A binder for this site has to solve two chemical problems at once: covering hydrophobic side chains on a stretch of helices, and supplying hydrogen-bond partners to the exposed backbone beside them. The target is a phosphoglycerate mutase family protein from Peronosporaceae, possibly a single domain of it, and the binder is a nanobody.

Target sequence: MAPHRQHSSQFQLQLDLINDSENKPRTIAQQLPPLSDGCSRLYLCRHGQTDYNMQRKLQGRGVNMPLNAEGVEQAKYLAKAMKDVPLSAIYSSSLKRAFQTADTVAQLHPKIEVQPFQEVEEMNFGQLEGHSMEMHEDQIHTMFKRWKQGEHNAAWPGGESPIDVVKRGVKKITELVSNTPPKEQVLMVTHGRFNKIVLAQMLHGELTHMTEIDQNNTCVNVIDFDHTTQTYRAMALNNMNHLPGPPSV

Starting nanobody: QVQLQESGGGLVQAGGSLRLSCAASGSILVGYNMGWYRQAPGKEREFVAGITLLGITNYADSVKGRFTISRDNDTVYLQMNSLKPEDTAVYYCAAIAPSRGWKVEDVNYWGQGTQVTVSS

Backbone model:
């Protein structure tokens, strides 16, 4: 039985679009409905890859690694995809990996300087910062289990909880977006755990499923803010269409 | 899992005032839009007042000018002035995700309610 025959035709068409030449990449704006009247659009991104990502080391608020070579290339693909979006502002976390990613985009928007904010930095993993995940595997598993069970005030020793991230991040994002005039669009580059937490809170109002929100390096989440209702709507989550196919491995 | 607890209800004469409070365990309110709703005997629950996480307020027409909603990080308040017998109801605190509106079906979490009775 071939239940995906219709999807096979659409799948091949999408493969052809993904395999388009780098000389004419698809922009994320071409994949989205037009911005509605009374709305502002936020492109919420995760920074490019660092060596700590490759080494599976905990990389939170207390670690300030730069992009690695792959991360620099990812940021260039993001910048190319955002080149023709009429951005009015570019924001980032103050951490180097996020700022470098945002600055790469800003190079193709010459009238815009990146504005960094500490309020949108990654979760602080406290005593676990810079250590391999394998070193703390049981402690990490236990903490994720507690969060999945609703214990969202549970914090890493010397670090933050999901609620701590909500308190600083959701407020800052909403302040910036609500002060963005309708029909304008802004970019913000942040972090993986941060985005999972704030997207869960903003879109669903509960955090028990935050780990189910994938956030790949340089992914783009597109969130519209309706100034009339003061509410958010997700238009895309974890969009990776700017990147070439999987790496040759 | 947000647990909301209202307080400040009671019996008051028409023309009087009451102040309702709503607290959440764990100081989570900062991430929600917050509202007050009420349900009179034999009637459906209805929106009374709302306040966004940025402090932007919205009121049902029946209470505009008489009721004021406010919030801090841990508590939401409803100041009710010039109370009328038709304001008699159980008042419910509500937490609403920022992506949702103010309809009853949009509410993520409800409080247990506090009785307000306005006598003529």
């Amino acid at each position: 039985m071939a239940p995906h025959r219709q999807h096979s035709s659409q799948f091949q068409l999408q493969l052809d679009l993904i395999n388009d030449s780098e000389n004419k990449p698809r922009t994320i704006a071409q994949q989205l409905p037009p911005l509605s009247d009374g709305c502002s659009r936020l492109y919420l991104c995760r920074h490019g890859q660092t060596d700590y990502n490759m080494q599976r080391k905990l990389q939170g608020r207390g670690v300030n690694m730069p992009l690695n070579a792959e991360g620099v290339e990812q940021a260039k693909y993001l910048a190319k995809a955002m080149k023709d979006v009429p951005l009015s502002a570019i924001y980032s976390s103050s951490l180097k990996r996020a700022f470098q990613t945002a600055d790469t985009v800003a190079q193709l928007h010459p009238k815009i300087e990146v504005q960094p904010f500490q309020e949108v930095e990654e979760m602080n993993f406290g005593q676990l910062e810079g250590h391999s995940m394998e070193m703390h595997e049981d402690q990490i598993h236990t903490m994720f289990k507690r969060w999945k069970q609703g214990e969202h005030n549970a914090a890493w020793p010397g670090g933050e909880s999901p609620i701590d991230v909500v308190k600083r991040g959701v407020k800052k994002i909403t302040e910036l977006v609500s002060n963005t005039p309708p029909k304008e669009q802004v970019l913000m580059v942040t972090h993986g755990r941060f985005n999972k937490i704030v997207l869960a809170q903003m879109l669903h109002g509960e955090l028990t499923h935050m780990t189910e929100i994938d956030q790949n390096n340089t992914c783009v989440n597109v969130i519209d803010f309706d100034h009339t209702t003061q509410t958010y709507r997700a238009m895309a989550l974890n969009n990776m269409n700017h990147l070439p196919g999987p790496p040759s491995v | 899992q947000v647990q909301l607890q209202e307080s400040g209800g009671g019996l008051v004469q028409a023309g009087g005032s009451l102040r309702l409070s709503c607290a959440a365990s764990g100081s989570i309110l900062v991430g929600y839009n917050m509202g007050w709703y009420r349900q009179a005997p034999g009637k459906e629950r209805e929106f009374v007042a709302g306040i966004t996480l940025l402090g932007i307020t919205n009121y049902a027409d029946s209470v505009k000018g008489r009721f004021t909603i406010s919030r801090d990080n841990d508590t939401v308040y409803l100041q009710m002035n010039s109370l009328k017998p038709e304001d008699t109801a159980v008042y419910y605190c509500a937490a609403i995700a920022p992506s949702r509106g103010w309809k009853v079906e949009d509410v993520n979490y409800w409080g247990q309610g506090t009785q307000v009775t306005v006598s003529s």

All structures and outcomes here are computed, and none has been checked by experiment. Residues are numbered sequentially along each chain, without an antibody numbering scheme. Each step makes one mutation in the baseline, the best design so far, and is compared with it.

What does S99G do in the binder's CDR3? Ser99 pairs its backbone with the target's Met202, hydrogen-bonds to the backbone of Met202 and Leu203, and rests against Leu203 and Tyr232. The variant ranks lower, so the baseline stays. The model cannot place it reliably. Glycine has no hydroxyl and adds flexibility, which probably loosens this hydrogen-bond network.

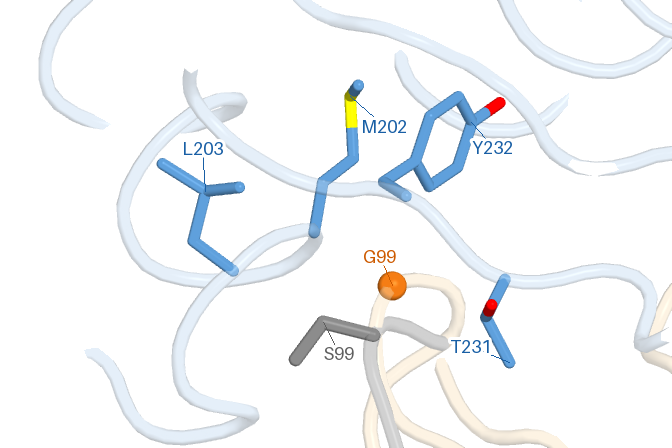
S99G near target Met202, Leu203 and Tyr232, with the old side chain gray, the new one orange and target residues blue. Here and below, any dashes link polar atoms that lie close in one sampled model; the description keeps to bonds found in a majority of the models.

How does G101L fare, further along CDR3? Gly101 only grazes the target's Thr231. The mutation is predicted to strengthen binding and joins the baseline. Leu101 lies against the target's Thr229, so the gain may come from a new nonpolar contact or from a less flexible loop.

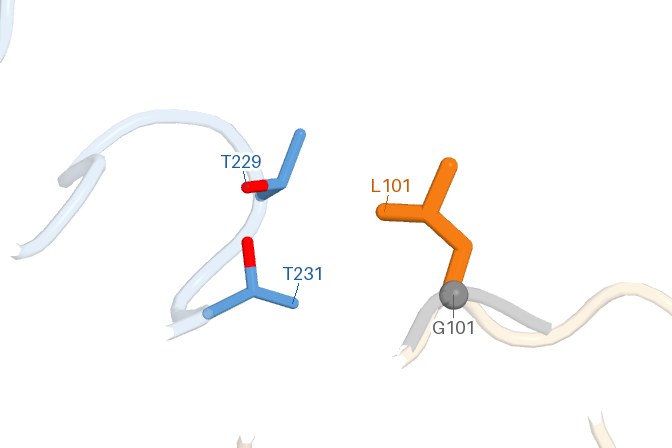
G101L beside target Thr229 and Thr231.

What follows from G31Y in CDR1? The backbone of Gly31 hydrogen-bonds to the target's Gln201. By the model, this variant is far less likely to bind, and it is dropped. No dependable pose emerges. A plausible reading is that such a close backbone approach leaves no room for an aromatic ring.

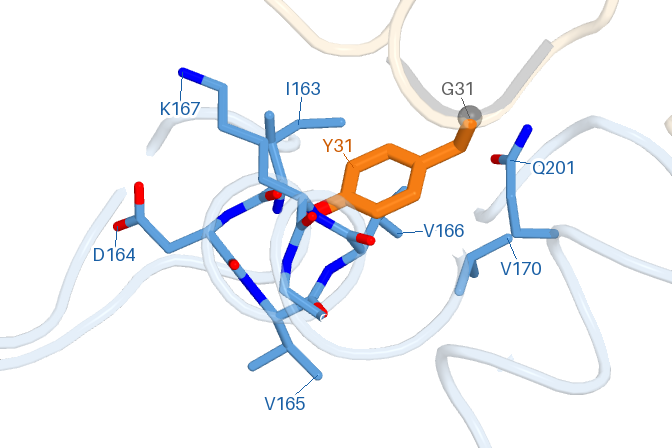
G31Y laid onto the earlier pose, with target Ile163, Lys167, Val170 and Gln201.

What about S99H, back in CDR3? Ser99 still bonds to the target's backbone at Met202 and Leu203. Histidine scores far below the baseline and is discarded. Its placement is uncertain. Although the ring can form hydrogen bonds, it is probably too large to make them where serine's hydroxyl does.

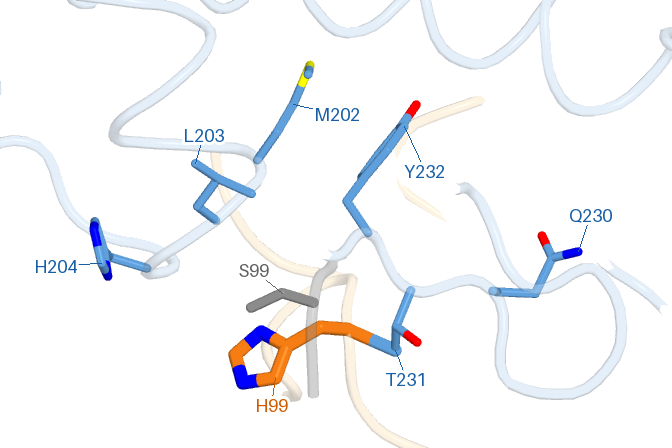
S99H among target Met202, Leu203, His204 and Tyr232.

How does the design respond to L54K in CDR2? Leu54 leans on the target's helix at Thr174 and Glu175. The mutation is predicted to weaken binding greatly, so leucine remains. The model settles on no clear complex. A nearby glutamate might seem to invite lysine, but losing leucine's branched nonpolar surface and partly burying a charge may cost more than any attraction repays.

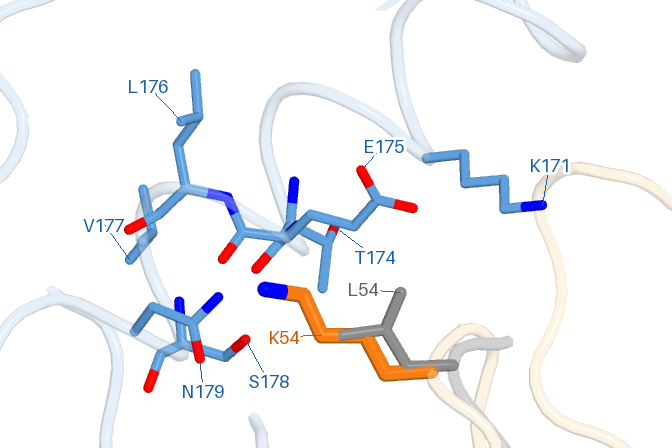
L54K laid onto the earlier pose, with target Lys171, Thr174, Glu175 and Ser178.

What happens with P98L in CDR3? Pro98 sits against the target's Met202 and Tyr232 and shares a backbone hydrogen bond with Tyr232. This variant ranks far higher and becomes the baseline. Leu98 keeps all these contacts, while neighboring Ser99 gives up its side-chain bond to Met202 and its packing against Tyr232. The contacts alone do not explain the gain, though leucine may fill the hydrophobic space more fully.

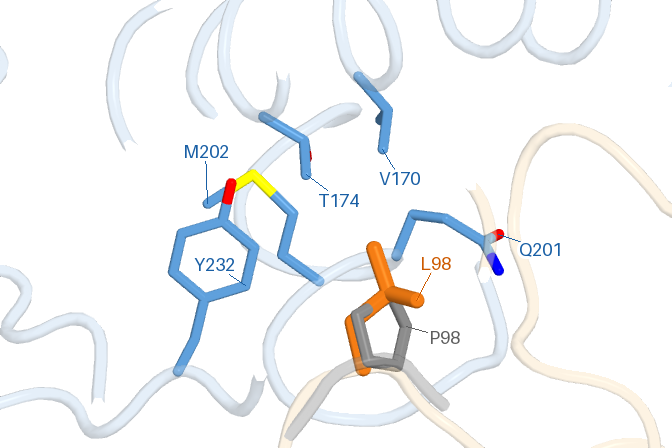
P98L among target Val170, Thr174, Met202 and Tyr232.

Where does R100L lead? Arg100, in CDR3, makes only glancing contact with the target's His204 and Thr231. The variant scores far below the baseline and is set aside. It has no trustworthy pose, and such faint contacts cannot account for the loss. Arginine may support the loop's shape or contribute through its charge.

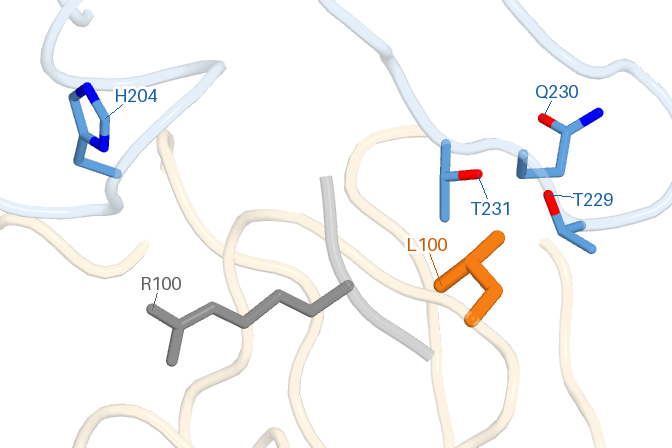
R100L laid onto the earlier pose, with target His204, Thr229, Gln230 and Thr231.

What is the effect of L98Y? The binder's Leu98 nestles against the target's Met202 and Tyr232, its backbone bonded to the latter. Predicted binding weakens sharply, and leucine stays. The model cannot dock the variant with confidence. Tyrosine's rigid ring and polar tip probably fit poorly in a space that accepts proline and leucine.

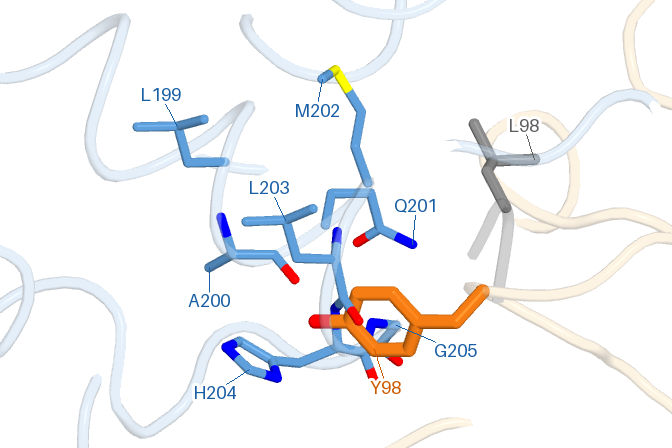
L98Y laid onto the earlier pose, with target Gln201, Met202, Leu203 and His204.

What comes of Y109L, at the end of CDR3? Tyr109 just brushes the target's Gly205 and Glu206. The two designs rank about level, so the baseline is unchanged. Leu109 makes no lasting contact with the target, suggesting that this position contributes little to the interface.

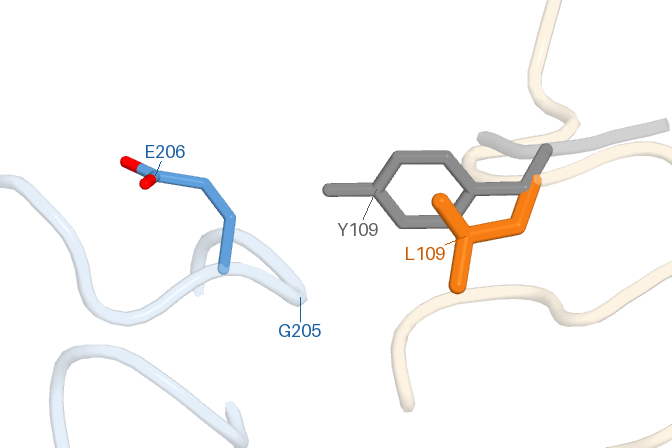
Y109L near target Gly205 and Glu206.

What if L101G restores the original glycine in CDR3? Leu101 currently rests on the target's Thr229. The variant scores about the same as the baseline, which keeps its leucine. Gly101 has no consistent contact with the target. The earlier benefit of leucine is therefore not evident here, perhaps because Leu98 now secures the loop.

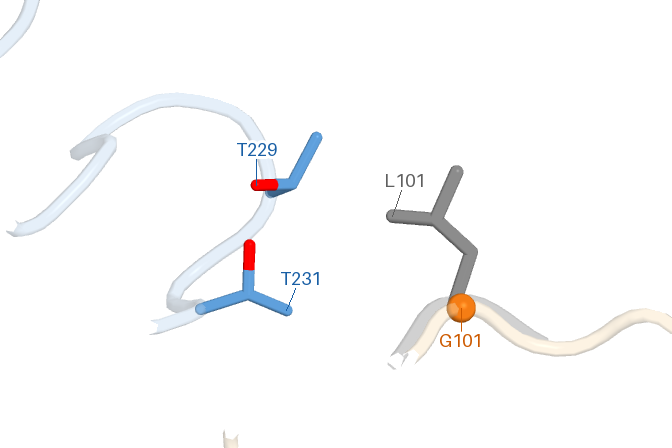
L101G beside target Thr229 and Thr231.

How does V30Y play out in CDR1? Val30 lies against the target's Lys167. By the model, the variant is about as likely to bind as before, and valine is retained. Tyr30 touches the same lysine. The position seems open enough for either side chain to meet lysine's hydrocarbon stem.

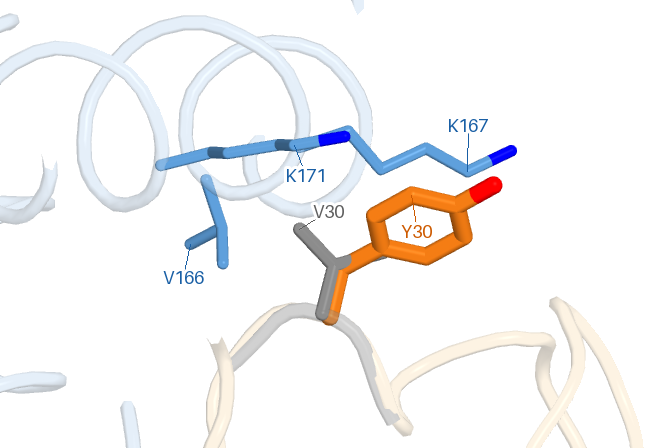
V30Y near target Val166, Lys167 and Lys171.

What does L98W bring to CDR3? Leu98 holds its place against the target's Met202 and Tyr232. Tryptophan ranks far lower and is not carried forward. Its pose is unresolved. With both aromatic replacements faring so poorly, the likely limit is size and shape, which extra hydrophobic surface cannot overcome.

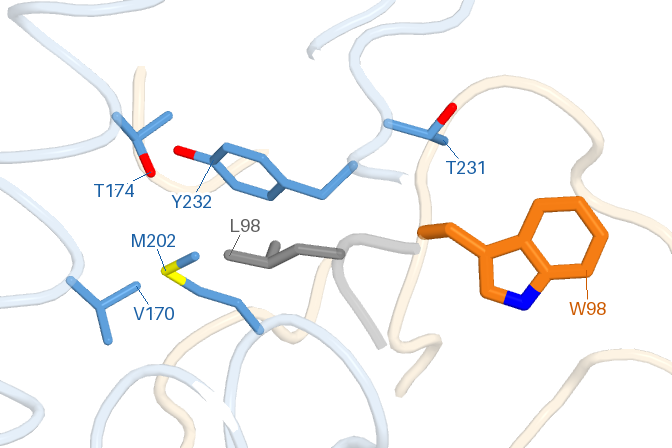
L98W laid onto the earlier pose, with target Val170, Thr174, Met202 and Tyr232.

How does S99F compare? In this baseline, the binder's Ser99 pairs backbones with the target's Met202, hydrogen-bonds to the backbone of Leu203 and packs against that residue. The mutation is predicted to weaken binding severely, so serine remains. No reliable arrangement is found. Phenylalanine lacks the hydroxyl and probably crowds the target's backbone.

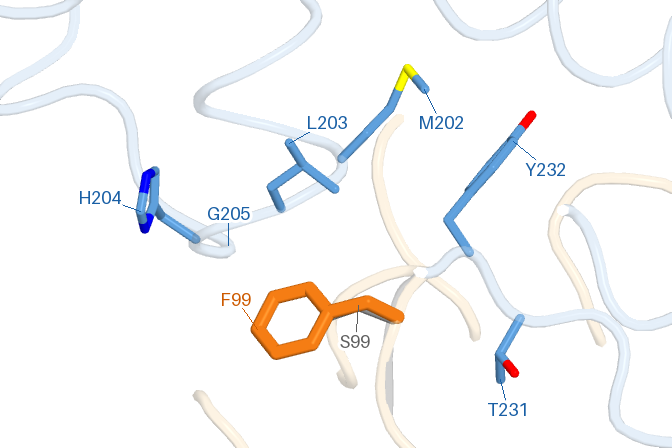
S99F among target Met202, Leu203, His204 and Tyr232.

And what of S99K? It replaces the same serine, bonded to the target's Met202 and Leu203. The variant is far less likely to bind, by the model, and the baseline stands. Again the pose is uncertain. Lysine can donate hydrogen bonds, but its charged tip probably reaches well past their partners. Together, the mutations here suggest a need for both small size and a hydroxyl.

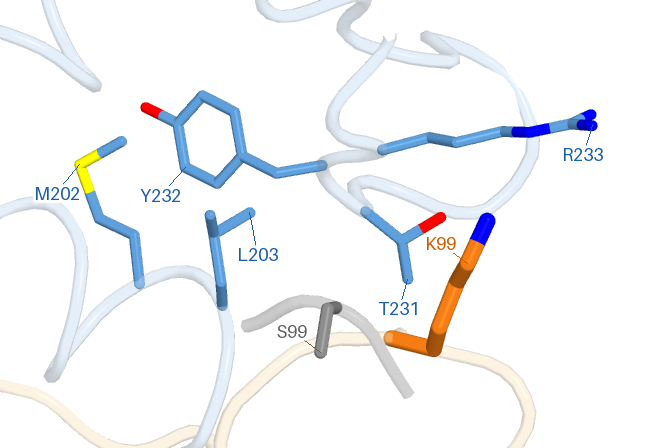
S99K laid onto the earlier pose, with target Met202, Leu203, Tyr232 and Arg233.

What does I56K change in CDR2? Ile56 rests against the target's Gln230. The variant scores above the baseline and replaces it. Lys56 still packs against Gln230, which now also accepts a contact from the binder's Leu54 and forms a hydrogen bond with its Thr52. Meanwhile, binder Leu53 loses contact with target Val170, and Leu54 with target Glu175. The gain may reflect CDR2 settling toward Gln230, with lysine suiting this polar neighborhood.

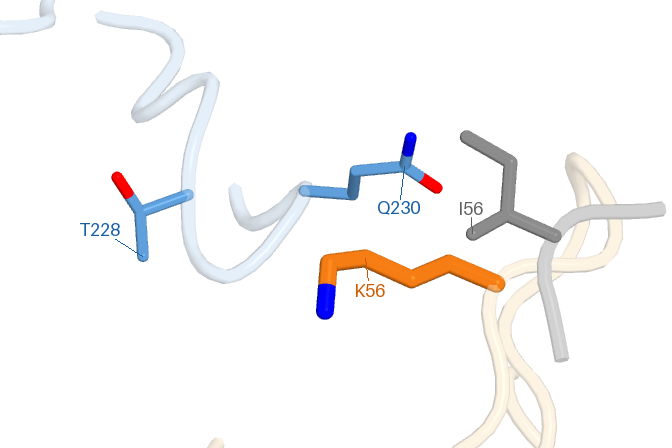
I56K beside target Thr228 and Gln230.

The best design overall carries G101L, P98L and I56K. It ranks far higher than the starting nanobody, and the model is confident of its interface.

Final nanobody: QVQLQESGGGLVQAGGSLRLSCAASGSILVGYNMGWYRQAPGKEREFVAGITLLGKTNYADSVKGRFTISRDNDTVYLQMNSLKPEDTAVYYCAAIALSRLWKVEDVNYWGQGTQVTVSS

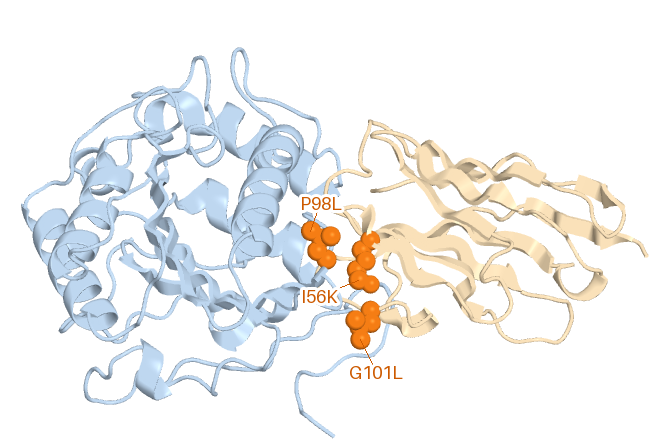
The final complex, with the target pale blue, the binder pale orange and the side chains that differ from the start as orange spheres.

The predictions favor a binder whose CDR3 fits closely against the target's Met202, Leu203 and Tyr232 and bonds to their backbone. Binder position 98 does best with leucine, a medium-sized aliphatic side chain, while tyrosine and tryptophan fare very poorly. Position 99 calls for serine's small hydroxyl group, ahead of glycine and far ahead of histidine, phenylalanine or lysine. Arg100 is worth keeping despite its sparse contacts.

Around this core, the model favors glycine at binder position 31, close to target Gln201, and nonpolar leucine at 54, against target Thr174. Lysine is preferred to isoleucine at 56, beside target Gln230. Binder positions 30 and 109 tolerate the mutations tried, and leucine at 101 helps only in the earlier design. Above all, the predictions argue against bulky side chains at 31, 98 and 99, and against trading the leucine at 54 for a positive charge.